Side-chain swaps in a minibinder against a Bilophila HU protein

The target was an HU family DNA-binding protein from Bilophila: MKTSELVKAVAMETGLTVSATEKAVNAVFSAIKKEVGAGGEVKIFKFGTFSVAELGEREGRDPRTGVSVVIPARRRCMYHQGITFKRELNGNGEEKG

The starting design was a minibinder of 93 residues: MSKKEKKLKLLLAMAKLFKKIAKKTPDKKDAEQAAKAIEKAAKNGNPNPIHALVYYGLLKVALKENGKTGFSKKEQKKLKKQADAIMKEFMDS

Here is the predicted structure of the unmutated complex.
Amino acid sequence: MKTSELVKAVAMETGLTVSATEKAVNAVFSAIKKEVGAGGEVKIFKFGTFSVAELGEREGRDPRTGVSVVIPARRRCMYHQGITFKRELNGNGEEKG
Amino acid sequence: MSKKEKKLKLLLAMAKLFKKIAKKTPDKKDAEQAAKAIEKAAKNGNPNPIHALVYYGLLKVALKENGKTGFSKKEQKKLKKQADAIMKEFMDS
């Protein structure tokens, strides 16, 4: 599913126009990126949490040349699945009723 | 008031903010349609928190558009605070 297809699906679910939905979706993801980039978390009810993890400096190899290089400390965006979404994904019996 | 009833009331508060924006924006059609969509969601009695996040995102975008909203910077800041408070209360289980 590409971004445009996601926007159309969200527009259908929310009753918003496709144009308005695109603006809203972009604003949501921009806000998540800004908060995570500032070292904060974004917890989304019944979905999960976006956060940042700090990865330490380590030694690696350039795969093209084989030369040893230092891989600097870096940050990675992490997503931690919430219990509600985990249950939905694994077919909890409550969804079958 | 139940948690569901409180969330439905908060959706209607978002719709009221869109109606206020519609009165002062040249692109009032989008704001009016958003208010109607949110009111319909409230009448259906299913306060979906992901949908509320999308409505909130659109509300924030609509309030951020300078020069086209007809609101002063002070009014925009006040309305943004109201939107943030509604959303915080909505997500506060």

The site took in a helical stretch of the target from Val10 to Val28, including a connecting loop at Gly15, Leu16 and Thr17, and a neighbouring patch from Ile44 to Phe47. Much of this surface was made of small or nonpolar side chains, with charged residues such as Glu13 and Lys23 among them.

The starting binder met it mainly through helix 3. Binder Pro49 lay against target Phe45, His51 against target Glu13 and Thr14, Leu53 against target Val28, and Val54 against target Val10 and Thr14. Further along, binder Tyr55 and Leu58 shared target Leu16, while binder Val61 and Glu65 met target Lys23. From helix 2, binder Ala37 rested on target Gly15.

All structures and binding effects described here were computed rather than measured, and they may be mistaken. Each variant was made from the working design, meaning the best one up to that point, and was compared with it.

1. Leu58Tyr, in binder helix 3, was predicted to improve binding greatly. The leucine had rested on target Leu16 and Ala20. The tyrosine kept Ala20 and exchanged Leu16 for Lys23 and Ala24, probably because a broad ring could lie across the small alanines and the hydrocarbon stem of the lysine. Contacts also appeared elsewhere: binder Asp27 formed a salt bridge with target Lys23, and binder Asp30 settled against target Thr17 and hydrogen-bonded to it. Some of the benefit may therefore have come from a better seating of the whole binder. This variant became the working design.

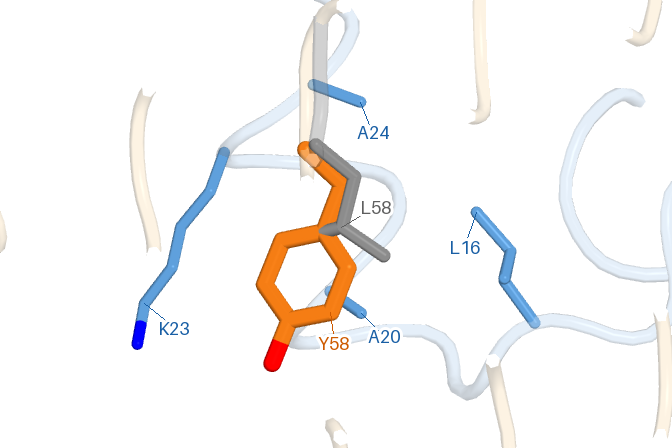
Leu58Tyr is shown with the old side chain in gray, the new one in orange, and target Leu16, Ala20, Lys23 and Ala24 in blue. Dashes in these pictures mark polar contacts in a single prediction; only those that persist from model to model count as bonds in the text.

2. With Tyr55Leu, one turn back along helix 3, the binder was predicted to bind far more weakly. The tyrosine had lain against target Thr14 and Leu16 and made a hydrogen bond to the Thr14 backbone. The leucine variant could not be placed reliably on the target. Leucine is hydrophobic but lacks both the reach of the ring and its hydroxyl, and either loss could have mattered. Tyr55 was kept.

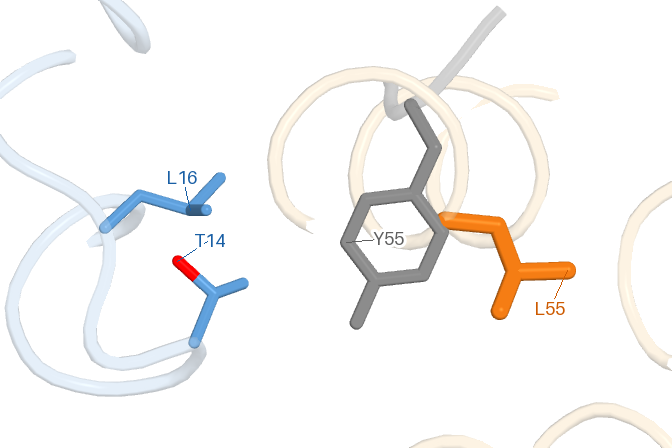
Tyr55Leu is shown beside target Thr14 and Leu16.

3. Leu53Glu, also in helix 3, was predicted to be very harmful. Leucine had made a nonpolar contact with target Val28, whereas glutamate left the complex with no dependable arrangement. A likely reason was the cost of taking a carboxylate out of water and setting it beside a valine, which offers neither a countercharge nor a side-chain hydrogen bond. The swap was dropped.

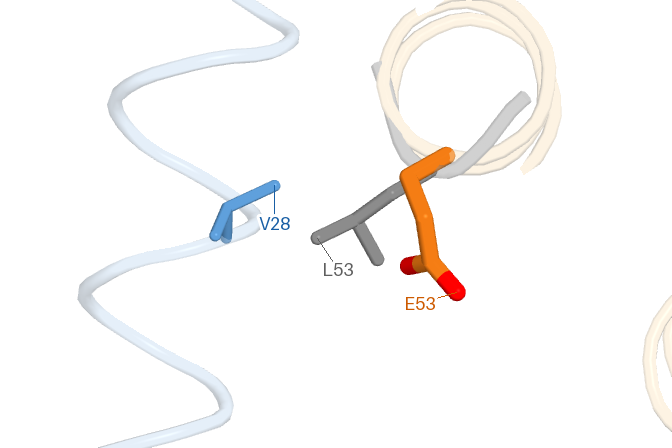
Leu53Glu is shown near target Val28, with the variant laid onto the earlier design's pose.

4. In binder helix 2, Gln33Ser was predicted to impair binding. The glutamine had reached the target loop, hydrogen-bonding to the backbone of Gly15 and leaning on Thr17. Serine lost the hydrogen bond and only grazed Thr17. Both side chains are polar, so the difference was plausibly one of length, with the serine hydroxyl held too near its own helix to span the gap. The working design retained Gln33.

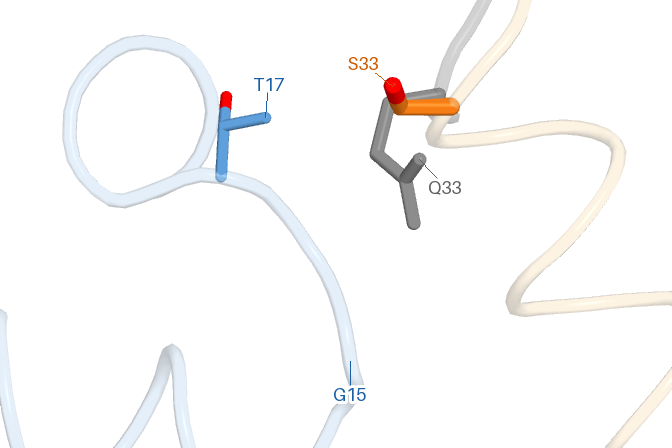
Gln33Ser is shown with target Gly15 and Thr17.

5. Pro26Gly, in a binder loop, was predicted to be harmless, leaving binding about the same. Neither residue made a lasting contact with the target. Replacing proline with glycine frees the backbone considerably, so the result suggested that the interface depended little on stiffness at this point. The swap brought no advantage and was not carried forward.

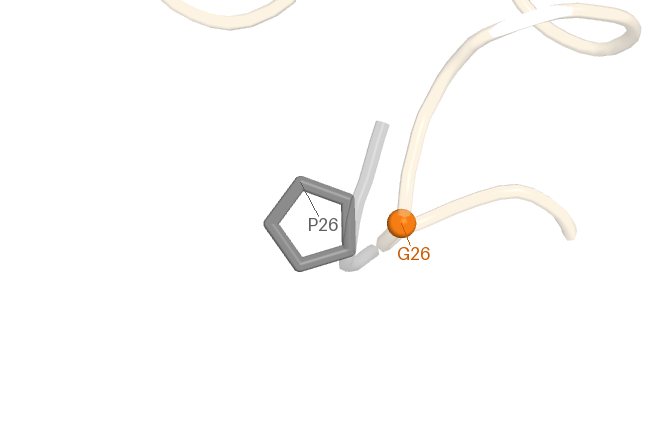
Pro26Gly is shown with no target residue close enough to be drawn.

6. The Ala37Thr variant, altered in helix 2, was predicted to bind much more weakly. Alanine had sat directly on target Gly15, and with threonine no trustworthy binding position emerged. Because glycine has no side chain, a partner helix can approach its backbone very closely. A methyl group apparently suited that narrow space, while a larger, branched side chain may have held the surfaces apart. Ala37 stayed.

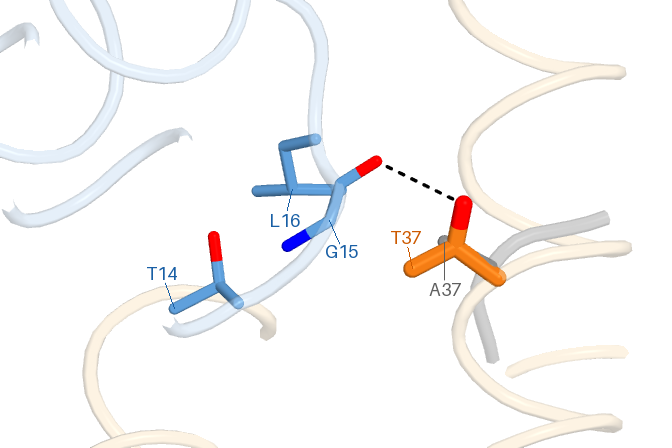
Ala37Thr is shown opposite target Thr14, Gly15 and Leu16.

7. Ala37Met, at the same position, was predicted to impair binding severely. Methionine still touched target Gly15, and binder Leu53 gained a contact with target Ile44. However, binder Asp30 lost a hydrogen bond to target Ser19, and binder Gln33 no longer lay against target Thr17. The extra bulk seemed to have shifted helix 2 on the target. Since methionine is unbranched and comfortable in helices, size was the simplest explanation covering both it and threonine. The working design was unchanged.

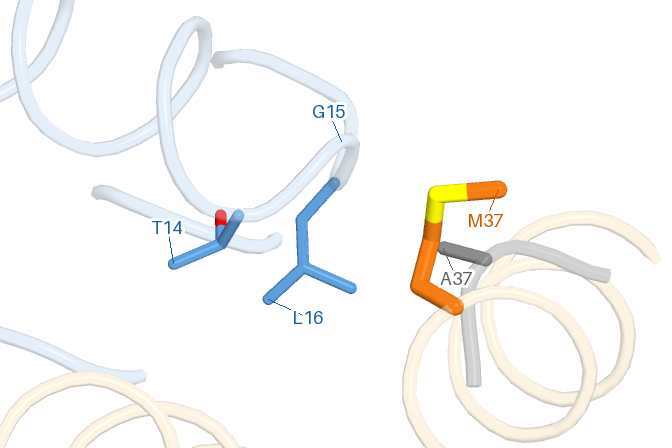
Ala37Met is shown with target Thr14, Gly15 and Leu16.

8. Leu53Ile and Tyr58Leu, made together in helix 3, were predicted to be very harmful. Binder Leu53 had contacted target Val28, and Tyr58 had covered target Ala20, Lys23 and Ala24. The double variant had no reliable placement from which to read new contacts. Returning position 58 to leucine undid the earlier favorable swap, which could account for much of the loss. Isoleucine branches nearer the backbone and may also have fitted poorly, but it was not tried alone. Neither swap was kept.

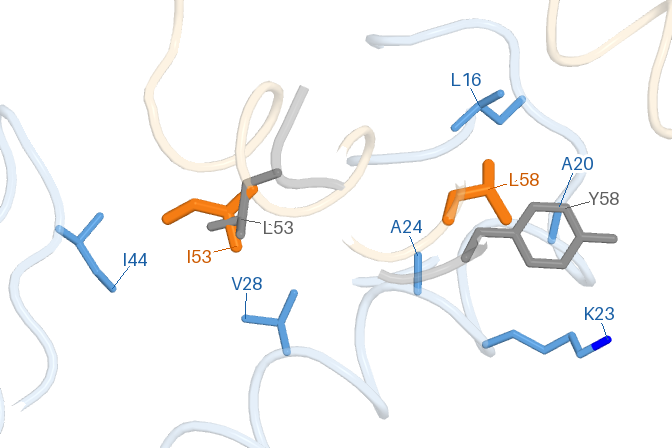
Tyr58Leu and Leu53Ile are shown with target Leu16, Ala20, Lys23, Ala24, Val28 and Ile44.

9. Combining Gln33Arg with Ala34Ile in helix 2 gave a variant predicted to bind far more weakly. Binder Gln33 had engaged the target's Gly15 backbone and Thr17, while binder Ala34 had just brushed target Leu16. After the swaps, the binder's position was uncertain. Both replacements were larger and may have crowded the target loop, although this variant could not show how the loss divided between them. Both were discarded.

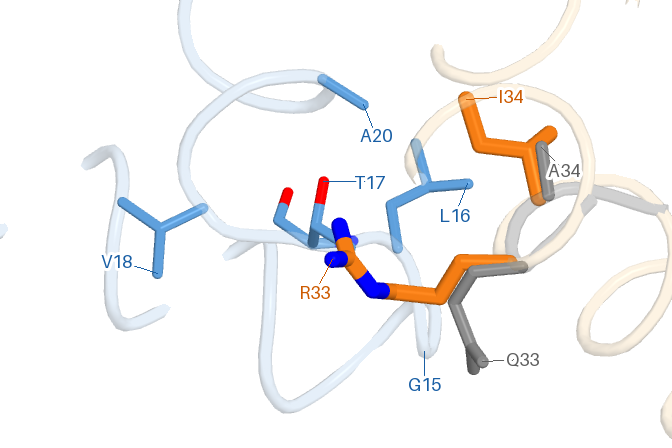
Gln33Arg and Ala34Ile are shown near target Gly15, Leu16, Thr17, Val18 and Ala20, with the variant laid onto the earlier design's pose.

10. Glu65Gln, in the loop after binder helix 3, was predicted to leave binding essentially unchanged. Glutamate had formed a salt bridge with target Lys23, and the neutral glutamine made only glancing contact with it. That bridge seemed to be worth little, perhaps because water competed for the charges or because binder Asp27 offered the lysine another partner. The working design kept Glu65.

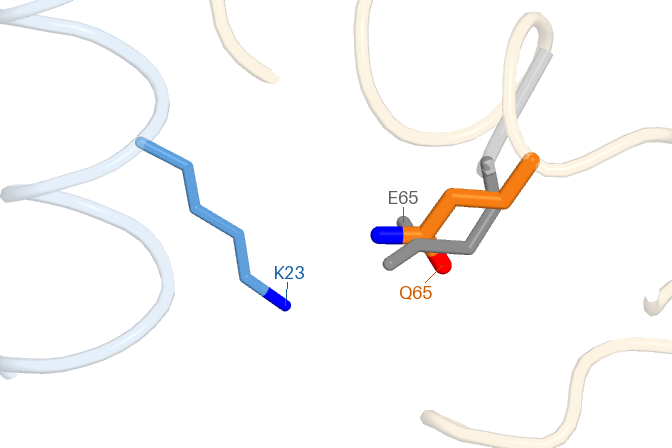
Glu65Gln is shown beside target Lys23, with the old binder laid onto the new pose.

11. Early in helix 3, His51Gln was predicted to be harmful. The histidine had lain against target Glu13 and Thr14. Glutamine replaced that packing with a hydrogen bond to the Glu13 backbone, and binder Asp30 lost its hydrogen bond to target Ser19. The new bond apparently did not repay what was given up, possibly because a flat ring covered this surface better than a flexible amide side chain. His51 remained.

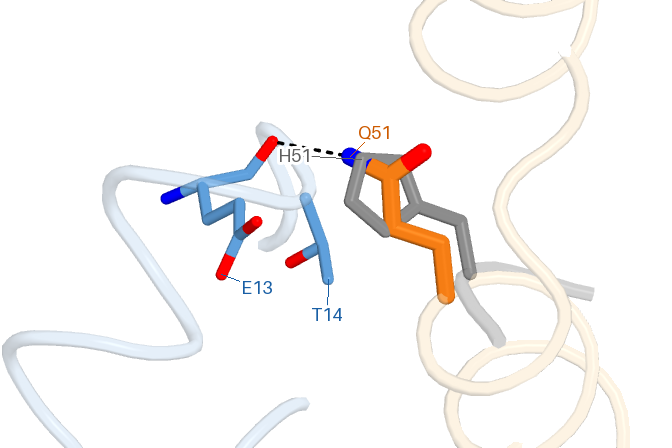
His51Gln is shown with target Glu13 and Thr14.

12. Ala34Leu, in helix 2, was predicted to impair binding greatly. Alanine had scarcely reached target Leu16, yet the longer leucine produced no credible bound arrangement. The light contact probably did not mark a cavity waiting to be filled, and extra bulk may have collided with the target or disturbed the binder's own helices. That reading also fitted the earlier double variant with isoleucine here. Ala34 was retained.

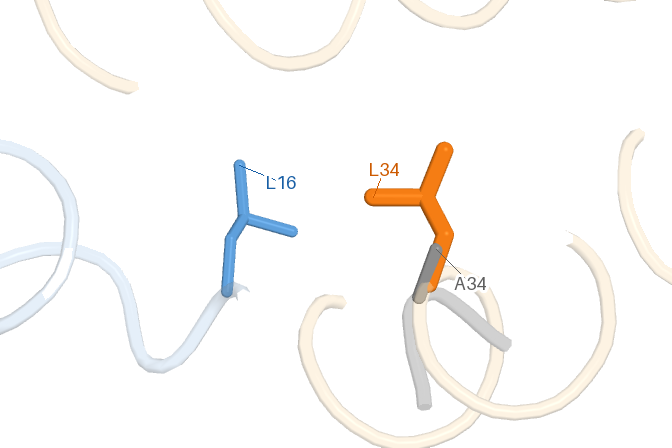
Ala34Leu is shown next to target Leu16.

13. With Ile50Tyr, near the start of helix 3, the binder was predicted to bind more tightly. Isoleucine had only skimmed target Ile44 and Phe45. Tyrosine pressed against both and hydrogen-bonded to the target backbone at Phe45 and Lys46, while binder Met91 in helix 4 gained a contact with Phe45. The patch offered nonpolar side chains beside accessible backbone groups, which plausibly suited a ring tipped with a hydroxyl. Tyr50 joined Tyr58 in the working design.

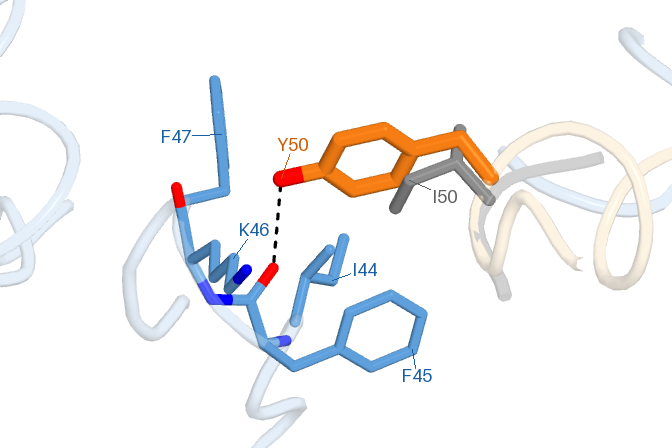
Ile50Tyr is shown with target Ile44, Phe45, Lys46 and Phe47.

14. Gly57Ala in helix 3 and Met87Phe in helix 4 were together predicted to be helpful. Glycine had made only faint contact with target Ala24 and Ala27, whereas alanine sat against Ala24. Its methyl group may have filled a small gap, and alanine also favors a helix more than glycine does. Position 87 had no persistent target contact before or after, though phenylalanine could have altered packing within the binder. Neither swap was tested alone, so the gain belonged to the pair, and both entered the working design.

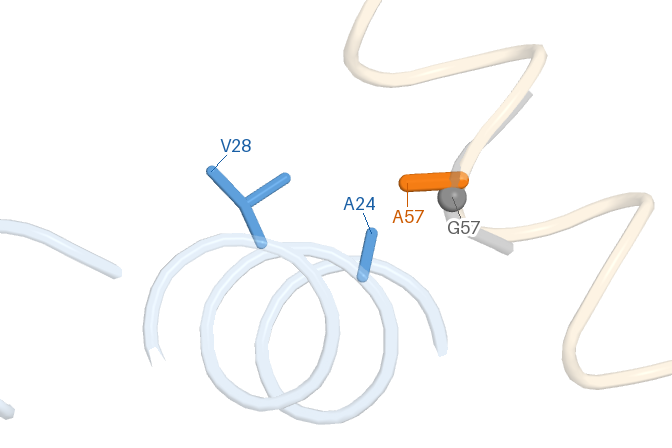
Gly57Ala is shown with target Ala24 and Val28.

15. The variant carrying Asp30Met in helix 2 and His51Tyr in helix 3 was predicted to bind much more weakly. Binder Asp30 had hydrogen-bonded to target Thr17 and Ser19 and lain against Thr17 and Ala20. Binder His51, still resting on target Glu13 and Thr14, by now also hydrogen-bonded to Glu13. No well-defined complex was obtained after the swaps. Methionine could not replace the aspartate's hydrogen bonds, and tyrosine may have been too long for the histidine's place, but their separate effects were unknown. The pair was set aside.

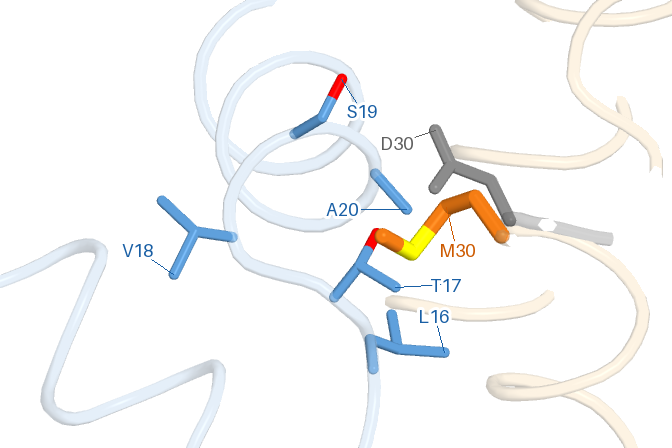
Asp30Met is shown near target Leu16, Thr17, Val18, Ser19 and Ala20, with the variant laid onto the earlier design's pose.

16. Tyr55Met, in helix 3, was predicted to be very harmful. Tyrosine had retained its contacts with target Thr14 and Leu16 and its bond to the Thr14 backbone, while the methionine variant could not be positioned with any certainty. A flexible nonpolar chain thus fell short just as leucine had, suggesting that hydrophobicity alone was insufficient here. Neither swap separated the value of the ring from that of the hydroxyl. Tyr55 stayed.

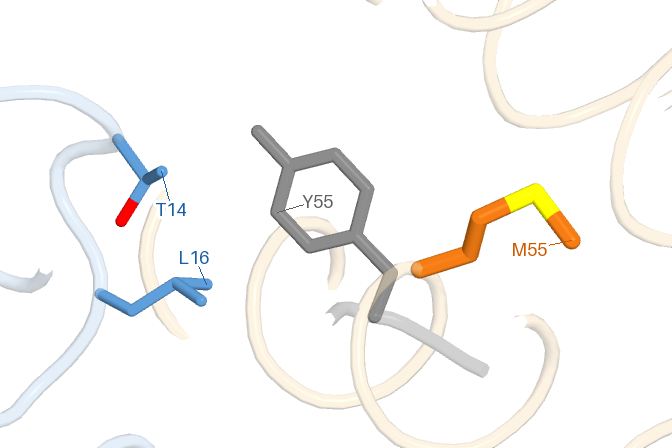
Tyr55Met is shown beside target Thr14 and Leu16.

The best design overall was variant 14, which carried Ile50Tyr, Gly57Ala, Leu58Tyr and Met87Phe. It was predicted to bind far more tightly than the starting design, and its interface was modelled with confidence.

Its sequence was: MSKKEKKLKLLLAMAKLFKKIAKKTPDKKDAEQAAKAIEKAAKNGNPNPYHALVYYAYLKVALKENGKTGFSKKEQKKLKKQADAIFKEFMDS

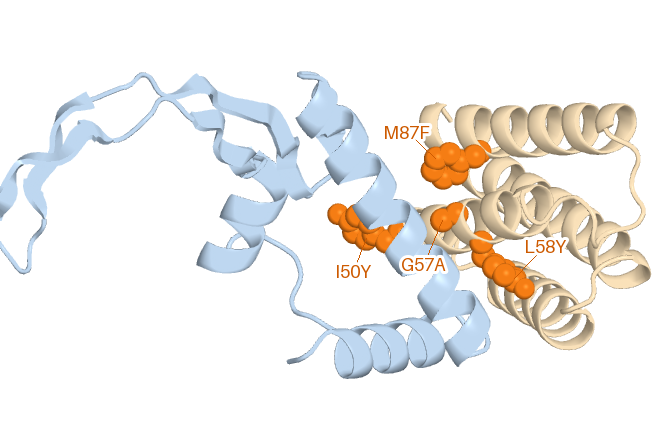
The whole final complex is shown with the target in pale blue, the binder in pale orange, and the side chains that differ from the start as orange spheres.

Against this target, the predictions favored an interface carried by tyrosines on binder helix 3. Tyr50 and Tyr55 each combined packing with hydrogen bonding to the target backbone, around Phe45 and Thr14 respectively. Tyr58 gave the largest predicted gain, although only its contact with target Ala20 persisted in the final model. Histidine was preferred to glutamine at binder position 51, and Ala57 was favored in company with Phe87. Nonpolar leucine was much preferred to glutamate at position 53, even though it was not among the final contacts. Binder Pro49, Val54, Val61 and Met91 added nonpolar contacts but were never varied.

On binder helix 2, the predictions favored small residues at positions 34 and 37 and polar side chains able to reach the target from Gly15 to Ser19, namely Gln33 and, less certainly, Asp30. Binder loop positions 26 and 65 tolerated the swaps tried. The changes to avoid, by these predictions, were added bulk at 34 or 37, a shortened side chain at 33, a negative charge at 53, and an aliphatic residue in place of tyrosine at 50, 55 or 58.